# An Antibody Fv Against a Family 25 Carbohydrate-Binding Protein

The surface covered by the antibody comprised a short helix, the loop that followed it, and neighboring strands and loops of a carbohydrate-binding family 25 protein from Syntrophomonadaceae. Small residues with accessible backbone lay there beside charged side chains. All complexes described here were modeled, and the binding outcomes were predictions drawn from those models, not measurements.

Target sequence, possibly one domain of the protein: MASEIRMQGGVVASPYPVNTGENLKIIYNGLLAQSGADRVFLHMGYGPSTHWASIHDQEMMRTDRGFETTLKVERPDRINFCFKDSANNWDNNNGMNWSV

Starting Fv: VH: QVQLTESGPGLVAPSQSLSITCTVSGFSLARAYIHWVRQPPGKGLEWLVVIDLLDKSFYNSALKSRLSISKDNSKSQVFLKMNSLQTDDTAMYYCARLGLFGYWGQGTTLTVSS VL: DIELTQSPATLSVTPGDSVSLSCRASQSISYYLHWYQQKSHESPRLLIKYATTLQSGIPSRFSGSGSGTDFTLSINSVETEDFGMYFCQQGSDYPYTFGGGTKLEIK

Co-folded model of the target and the binder:
Amino acid sequence: MASEIRMQGGVVASPYPVNTGENLKIIYNGLLAQSGADRVFLHMGYGPSTHWASIHDQEMMRTDRGFETTLKVERPDRINFCFKDSANNWDNNNGMNWSV
Amino acid sequence: QVQLTESGPGLVAPSQSLSITCTVSGFSLARAYIHWVRQPPGKGLEWLVVIDLLDKSFYNSALKSRLSISKDNSKSQVFLKMNSLQTDDTAMYYCARLGLFGYWGQGTTLTVSS
Amino acid sequence: DIELTQSPATLSVTPGDSVSLSCRASQSISYYLHWYQQKSHESPRLLIKYATTLQSGIPSRFSGSGSGTDFTLSINSVETEDFGMYFCQQGSDYPYTFGGGTKLEIK
């Protein structure tokens, strides 16, 4: 069983694939994590990449792999996400964002 | 090799303005936060200001009206300006990458005296 | 602004002693607290980041603990090279702030 996916821009998600009701771990070690941001948030929503539903921000914890957080998957939809820091700088994967 | 090096005028008269430059190497300034911190002789550290990736800045509340920060990514330089200097602005001035990275310059001394 | 209060102001010890330095925040800063060491005539040096994470190259006799408002830097078996100033710094909210420092000196 594949246990994780590594995506461009310093993102790892686990497990992959993930099912509704399971916990999804996101590890981020991209632009904001490498620039010296102290606080980083996951900005996420469900559904099509062009229309995110149930958008919320979730604070991430700094670890030796970057910034990490775990979320419970509450819908059988695509999960779209990007990252922001406490100075309102964003990393949206050059406009593409990330999805699982 | 990450390096930060401060340079400034050394001695300045009261009521004048300070301009200090931080020159960085070993990393891309365009992708980095740079902080300024000062330390009066024999005293503690005082955080002054940060400049972020998008040239936004956040200032020490007590000094906000007298401080400004800017940078030139192509020259790898960050500029700190402080107006209306007083004798209690005498301190060592550091530029730094705080927190996660923990890189500090060697500091440059500013003395404000007539 | 978030105020950080360090105690004690001065801690006099003999090499080989184990010590704890306190940093208390005026409001919760979660784990966004960093510890620095500063020896005479030197720039500060990062010891501990995010309350508990030891910076690369720092001896394992240093450790950090705490979250929220109460934080501790511990030095197990102080060595002669450890004497100097210790500062905590919060990275939770701008403006960032430092504690007033604790001087670790030889008894």

Antibody residues carry H: for the heavy chain or L: for the light chain, and target residues have no prefix. Numbering is sequential along each chain and follows no antibody scheme.

At the outset, the heavy chain covered L31 and S35 in the helix and the stretch from D85 to N89. The light chain mainly faced the charged patch of D38, R39 and E59, and both chains reached R62.

## H:R31F

The mutant H:R31F, in CDR-H1, ranked far worse than the starting design and was discarded. The arginine had rested against L31. Phenylalanine is ordinarily a good neighbor for leucine, yet this mutant could not be placed reliably on the target, and the original contact did not explain why.

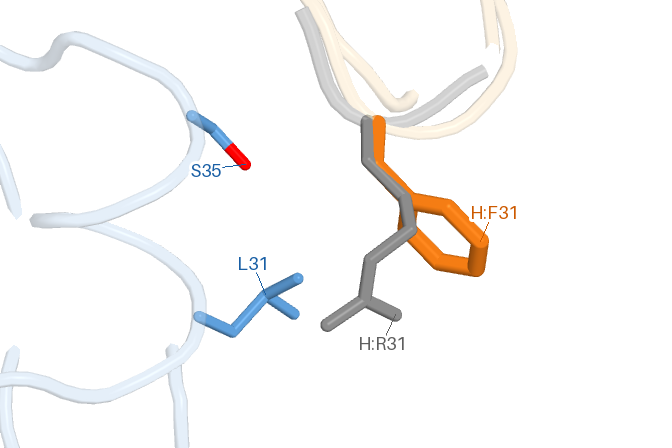
H:R31F beside target L31 and S35, with the old side chain in gray, the new one in orange and target residues in blue. Each close-up shows one of several predicted models, with close polar atoms joined by dashes; some don't hold up in repeat predictions, and the text doesn't count them.

## L:G91W

In CDR-L3, L:G91W was predicted to diminish binding sharply and was also dropped. The glycine had only grazed D38 and R39, and no dependable complex emerged with tryptophan. Probably the large indole found too little room so close to the target.

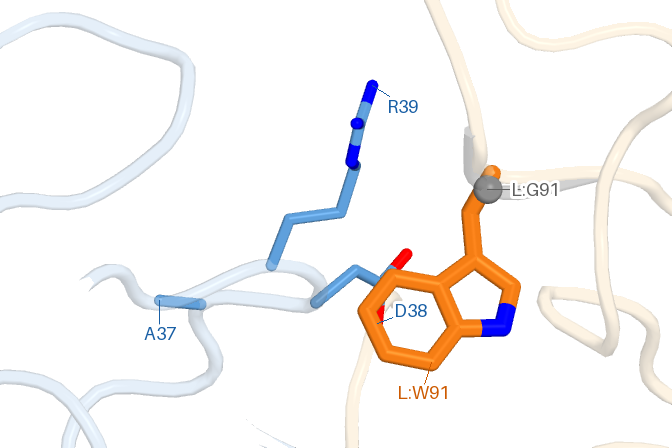
L:G91W laid onto the earlier design's pose, near target A37, D38 and R39.

## H:F101P

H:F101P, in CDR-H3, was far inferior by the score, so the starting design stood. The phenylalanine had lain against S35 and G36, where the helix ended, whereas the mutant's position on the target was uncertain. Proline restricts the backbone and lacks an amide hydrogen, so it may have distorted the antibody loop.

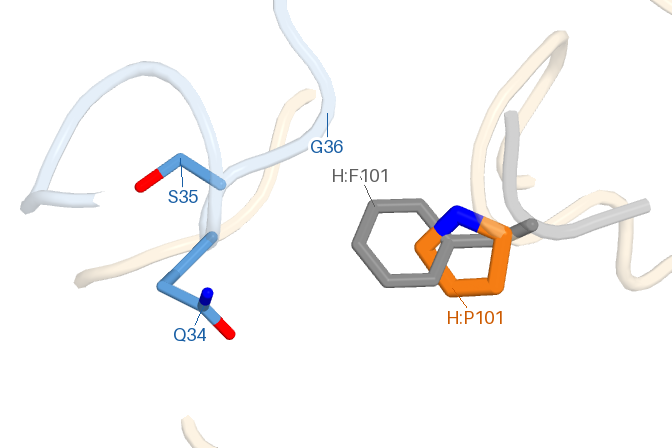
H:F101P with target Q34, S35 and G36.

## H:Y33T, H:D52Q and L:Y32A

Together, H:Y33T, H:D52Q and L:Y32A ranked far worse and were rejected. In CDR-H1, H:Y33 had touched S35 and A37 and hydrogen-bonded to D85 and N89. H:D52 in CDR-H2 had also bonded to N89, while L:Y32 in CDR-L1 had covered D38 and R39 and bonded to E59. No convincing complex remained. Removing a tyrosine from each chain plausibly cost much of the fit, but the blame could not be divided.

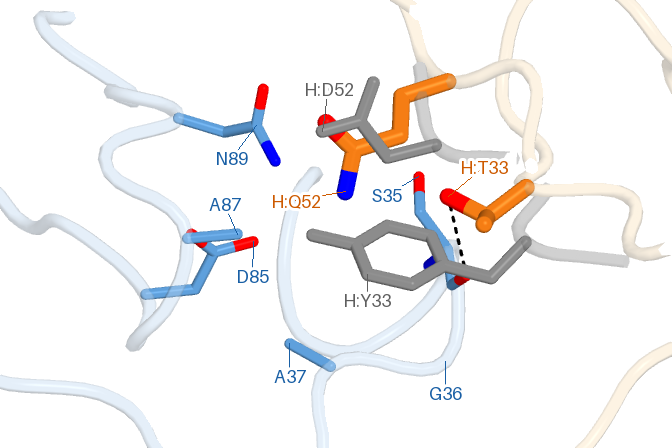
H:Y33T and H:D52Q among target S35, A37, D85 and N89.

## H:L100Y

The CDR-H3 mutation H:L100Y was predicted to boost binding, and this mutant became the running best. Leucine had leaned on R62. Tyrosine kept that contact and added a hydrogen bond to D64. Elsewhere, H:R97 gained a bond to the Q34 backbone and H:L53 lost contact with S35. The ring probably suited the long, flat-ended arginine side chain while carrying a hydroxyl out to the aspartate.

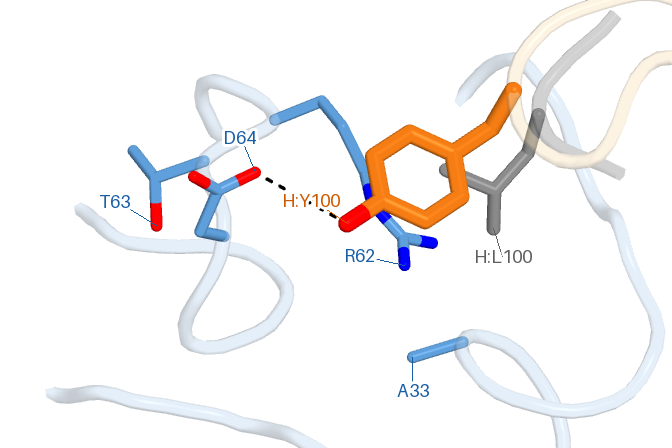
H:L100Y next to target R62, T63 and D64.

## H:R31N, H:Y100N and L:G91S

Against the new running best, the combination of H:R31N, H:Y100N and L:G91S ranked worse and was not kept. H:N31 still touched L31 and gained a bond from its backbone to S35, while L:S91 settled against D38. H:N100 retained R62 but lost the bond to D64. L:Y32 and L:Y50 no longer pressed against D38, although the latter now hydrogen-bonded to it. Either the missing ring at H:100 or the rearrangement around D38 could have outweighed the new bonds.

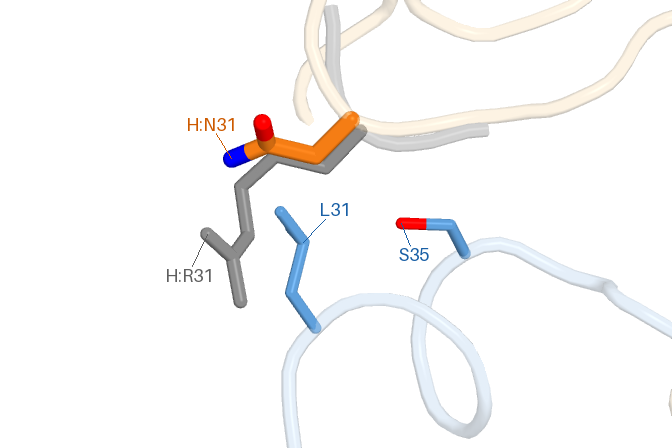
H:R31N beside target L31 and S35.

## H:Y100K

By itself, H:Y100K was far inferior by the score, and the tyrosine stayed. A ring that had engaged R62 and D64 gave way to a flexible cation, and the modeled complex became unreliable. Lysine might in principle have paired with D64, but its charge was probably unwelcome beside R62.

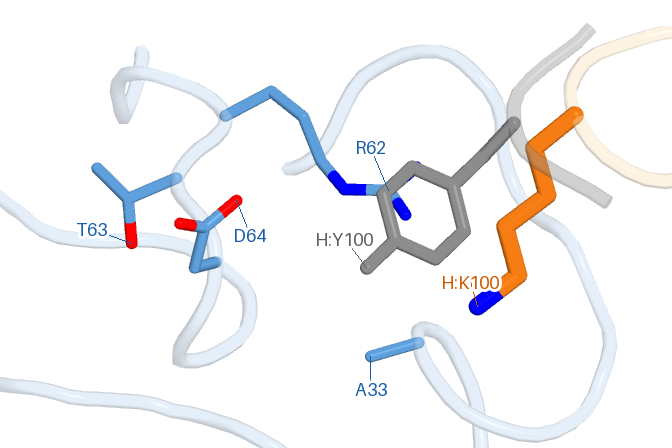
H:Y100K near target R62, T63 and D64.

## L:Y32D, L:G91K and L:Y96N

The light-chain mutant with L:Y32D, L:G91K and L:Y96N ranked far worse and was set aside. Both tyrosines had flanked D38, with L:Y96 of CDR-L3 bonding to it and L:Y32 to E59. No trustworthy arrangement was found afterward. Likely liabilities, not separated here, were the loss of those rings, an aspartate facing acidic residues, and a long lysine in the space of a glycine.

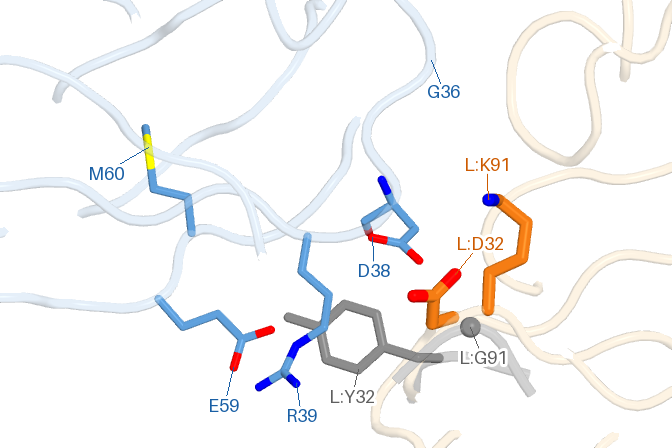
L:Y32D and L:G91K with target D38, R39 and E59.

## H:R31N, H:K56R and H:Y100N

Combining H:R31N, H:K56R and H:Y100N was predicted to diminish binding greatly, leaving the running best unchanged. H:K56 in CDR-H2 had bonded to N89 and the A87 backbone, H:R31 had met L31, and H:Y100 had engaged R62 and D64. The mutant had no well-defined placement. Altering all three heavy-chain loops may have compounded smaller losses.

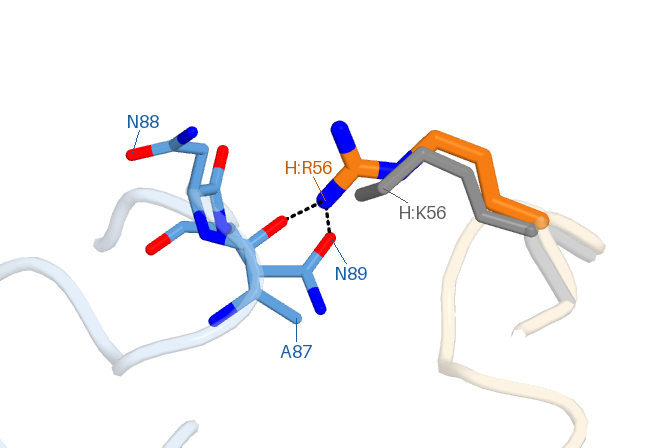
H:K56R alongside target A87, N88 and N89.

## H:L54K, H:Y100S and H:F101I

A mutant bearing H:L54K, H:Y100S and H:F101I was inferior by the score and went no further. In CDR-H2, leucine had rested on N89, which H:K54 scarcely reached. H:S100 only brushed R62 and made no bond to D64, and H:I101 kept G36 but gave up Q34. H:K56 also lost its bond to N89. Thinner contact at all the mutated sites apparently outweighed new contacts from H:R31 and H:L53 to S35.

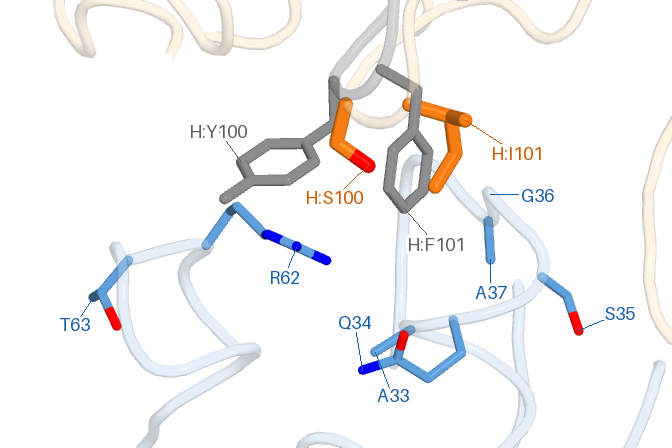
H:F101I and H:Y100S near target Q34, G36, A37 and R62.

## H:Y33T

Made alone, H:Y33T ranked far worse and was rejected. The tyrosine had linked separate parts of the site, lying over S35 and A37 while bonding to D85 and N89. Its backbone had also bonded to that of S35. Threonine could in principle keep the backbone bond, but it was probably too short to span the site, and no credible complex resulted. This mutation may have been enough to explain the earlier triple mutant that contained it.

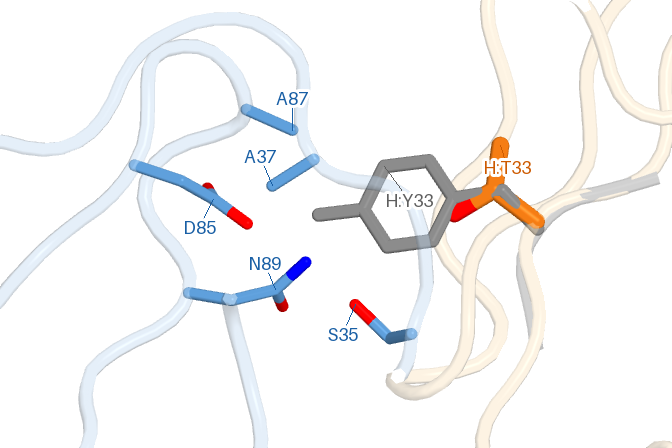
H:Y33T superimposed on the earlier design's pose, with target S35, A37, D85 and N89.

## H:K56R

The single mutation H:K56R was predicted to diminish binding, so lysine was retained. Arginine preserved the bonds to N89 and the A87 backbone and added another to the N88 backbone, while H:L53 regained S35. These contacts did not account for the decline, and counting hydrogen bonds would have been misleading.

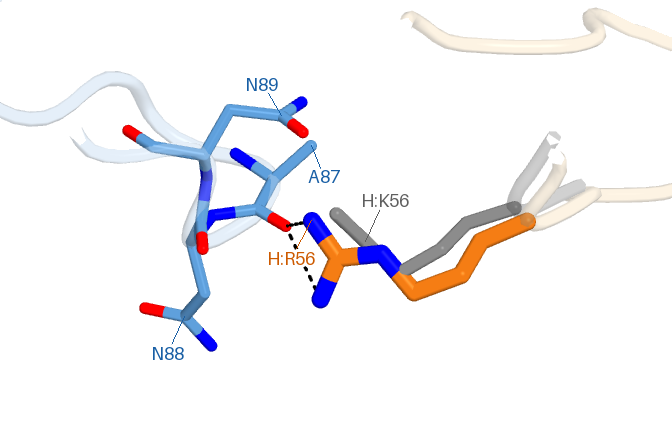
H:K56R facing target A87, N88 and N89.

## H:Y100W, H:F101L and L:S92Y

With H:Y100W, H:F101L and L:S92Y, the antibody ranked far better, and all three mutations entered the running best. H:W100 gave up the hydrogen bond to D64 but lay along R62, T63 and D64. H:L101 only skimmed the end of the helix. In CDR-L3, L:Y92 kept the bond from its backbone to R39 and added side-chain contact with that arginine.

Nearby, L:H34 and L:Y50 gained bonds to D38 and H:Y33 reached G36, while H:R97 lost its bond to Q34. The broad indole and the fuller bonding around D38 were plausible sources of the gain, though this mutant isolated neither.

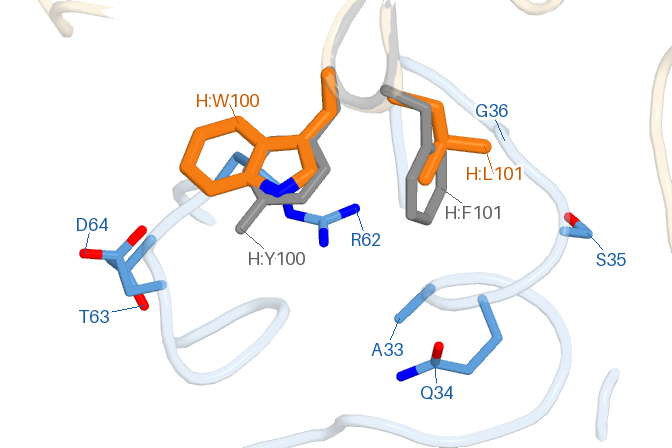
H:Y100W and H:F101L with target Q34 to G36 and R62 to D64.

## H:D52F

H:D52F proved superior by the score and was carried forward. Aspartate had hydrogen-bonded to N89, whereas phenylalanine lay against both A87 and N89. Its neighbors adjusted: H:K56 exchanged N89 for the N88 backbone, H:L53 shifted from N89 to S35, H:F58 left A87, and the H:R31 backbone bonded to S35. Covering the alanine methyl and the asparagine amide with a ring was probably more favorable than partly burying a carboxylate.

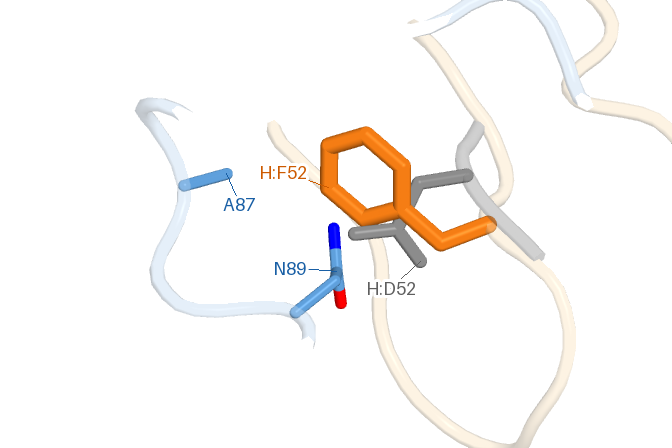
H:D52F beside target A87 and N89.

## H:R31F

Introduced into this running best, H:R31F ranked about the same, and arginine remained. Phenylalanine kept the L31 contact and the bond from its backbone to S35, losing only a hydrogen bond to Q34. The same mutation had ranked far worse in the starting design. Perhaps the improved interface depended less on this position.

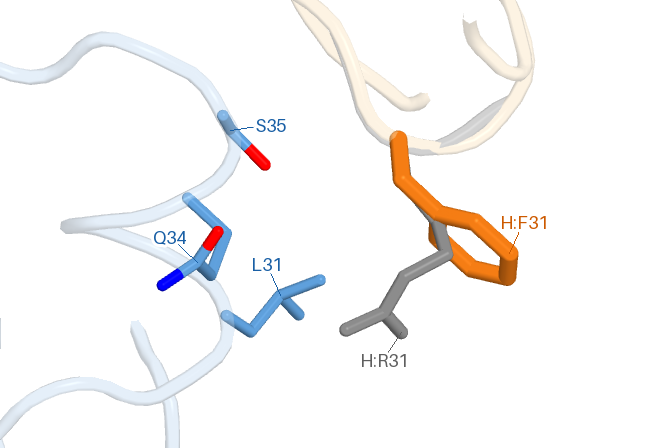
H:R31F with target L31, Q34 and S35.

## L:Y92S

The reversion L:Y92S left predicted binding essentially unchanged and was not adopted. Serine maintained the hydrogen bonds to R39 without the ring's contact, and H:K56 recovered its bond to N89. The ring thus seemed dispensable, suggesting that the earlier large gain came mainly from the pair H:Y100W and H:F101L.

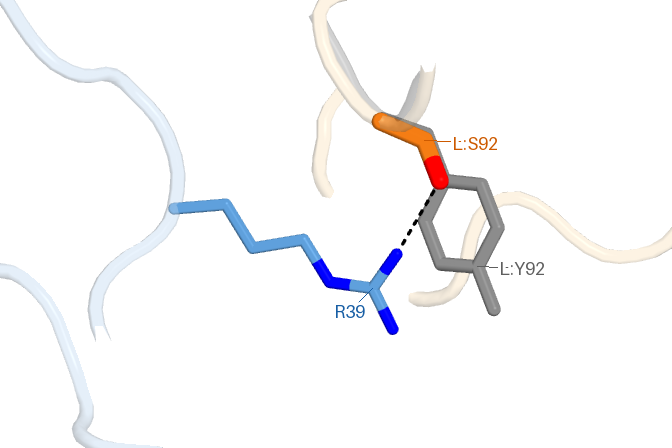
L:Y92S next to target R39.

## The resulting Fv and the target's preferences

The best design overall carried H:D52F, H:L100W, H:F101L and L:S92Y. It ranked far better than the start, and its interface was predicted with confidence.

Its sequence: VH: QVQLTESGPGLVAPSQSLSITCTVSGFSLARAYIHWVRQPPGKGLEWLVVIFLLDKSFYNSALKSRLSISKDNSKSQVFLKMNSLQTDDTAMYYCARLGWLGYWGQGTTLTVSS VL: DIELTQSPATLSVTPGDSVSLSCRASQSISYYLHWYQQKSHESPRLLIKYATTLQSGIPSRFSGSGSGTDFTLSINSVETEDFGMYFCQQGYDYPYTFGGGTKLEIK

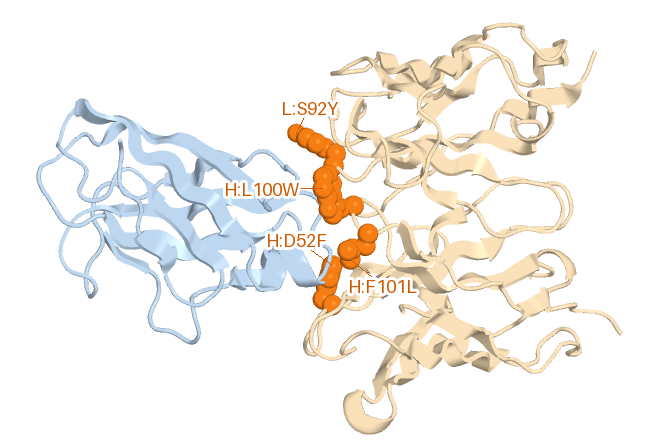
The whole complex, with the target in pale blue, the Fv in pale orange and side chains differing from the start as orange spheres.

The predictions favored aromatic side chains at specific sites: tyrosine at H:33 to bridge S35, D85 and N89, phenylalanine at H:52 over A87 and N89, and a large ring at H:100 along R62 to D64, best as tryptophan accompanied by leucine at H:101. In the preferred model, L:H34, L:Y50 and L:Y96 hydrogen-bonded to D38, L:Y32 to E59, and H:R97 to the helix backbone. Lysine was favored over arginine at H:56, whereas H:31 accepted arginine or phenylalanine and L:92 tyrosine or serine in the improved interface.

The predictions argued against threonine at H:33, lysine at H:100, proline at H:101 and tryptophan in place of L:G91. Small polar residues at H:100 and removal of L:Y32 or L:Y96 were disfavored too, although that evidence came only from combined mutations.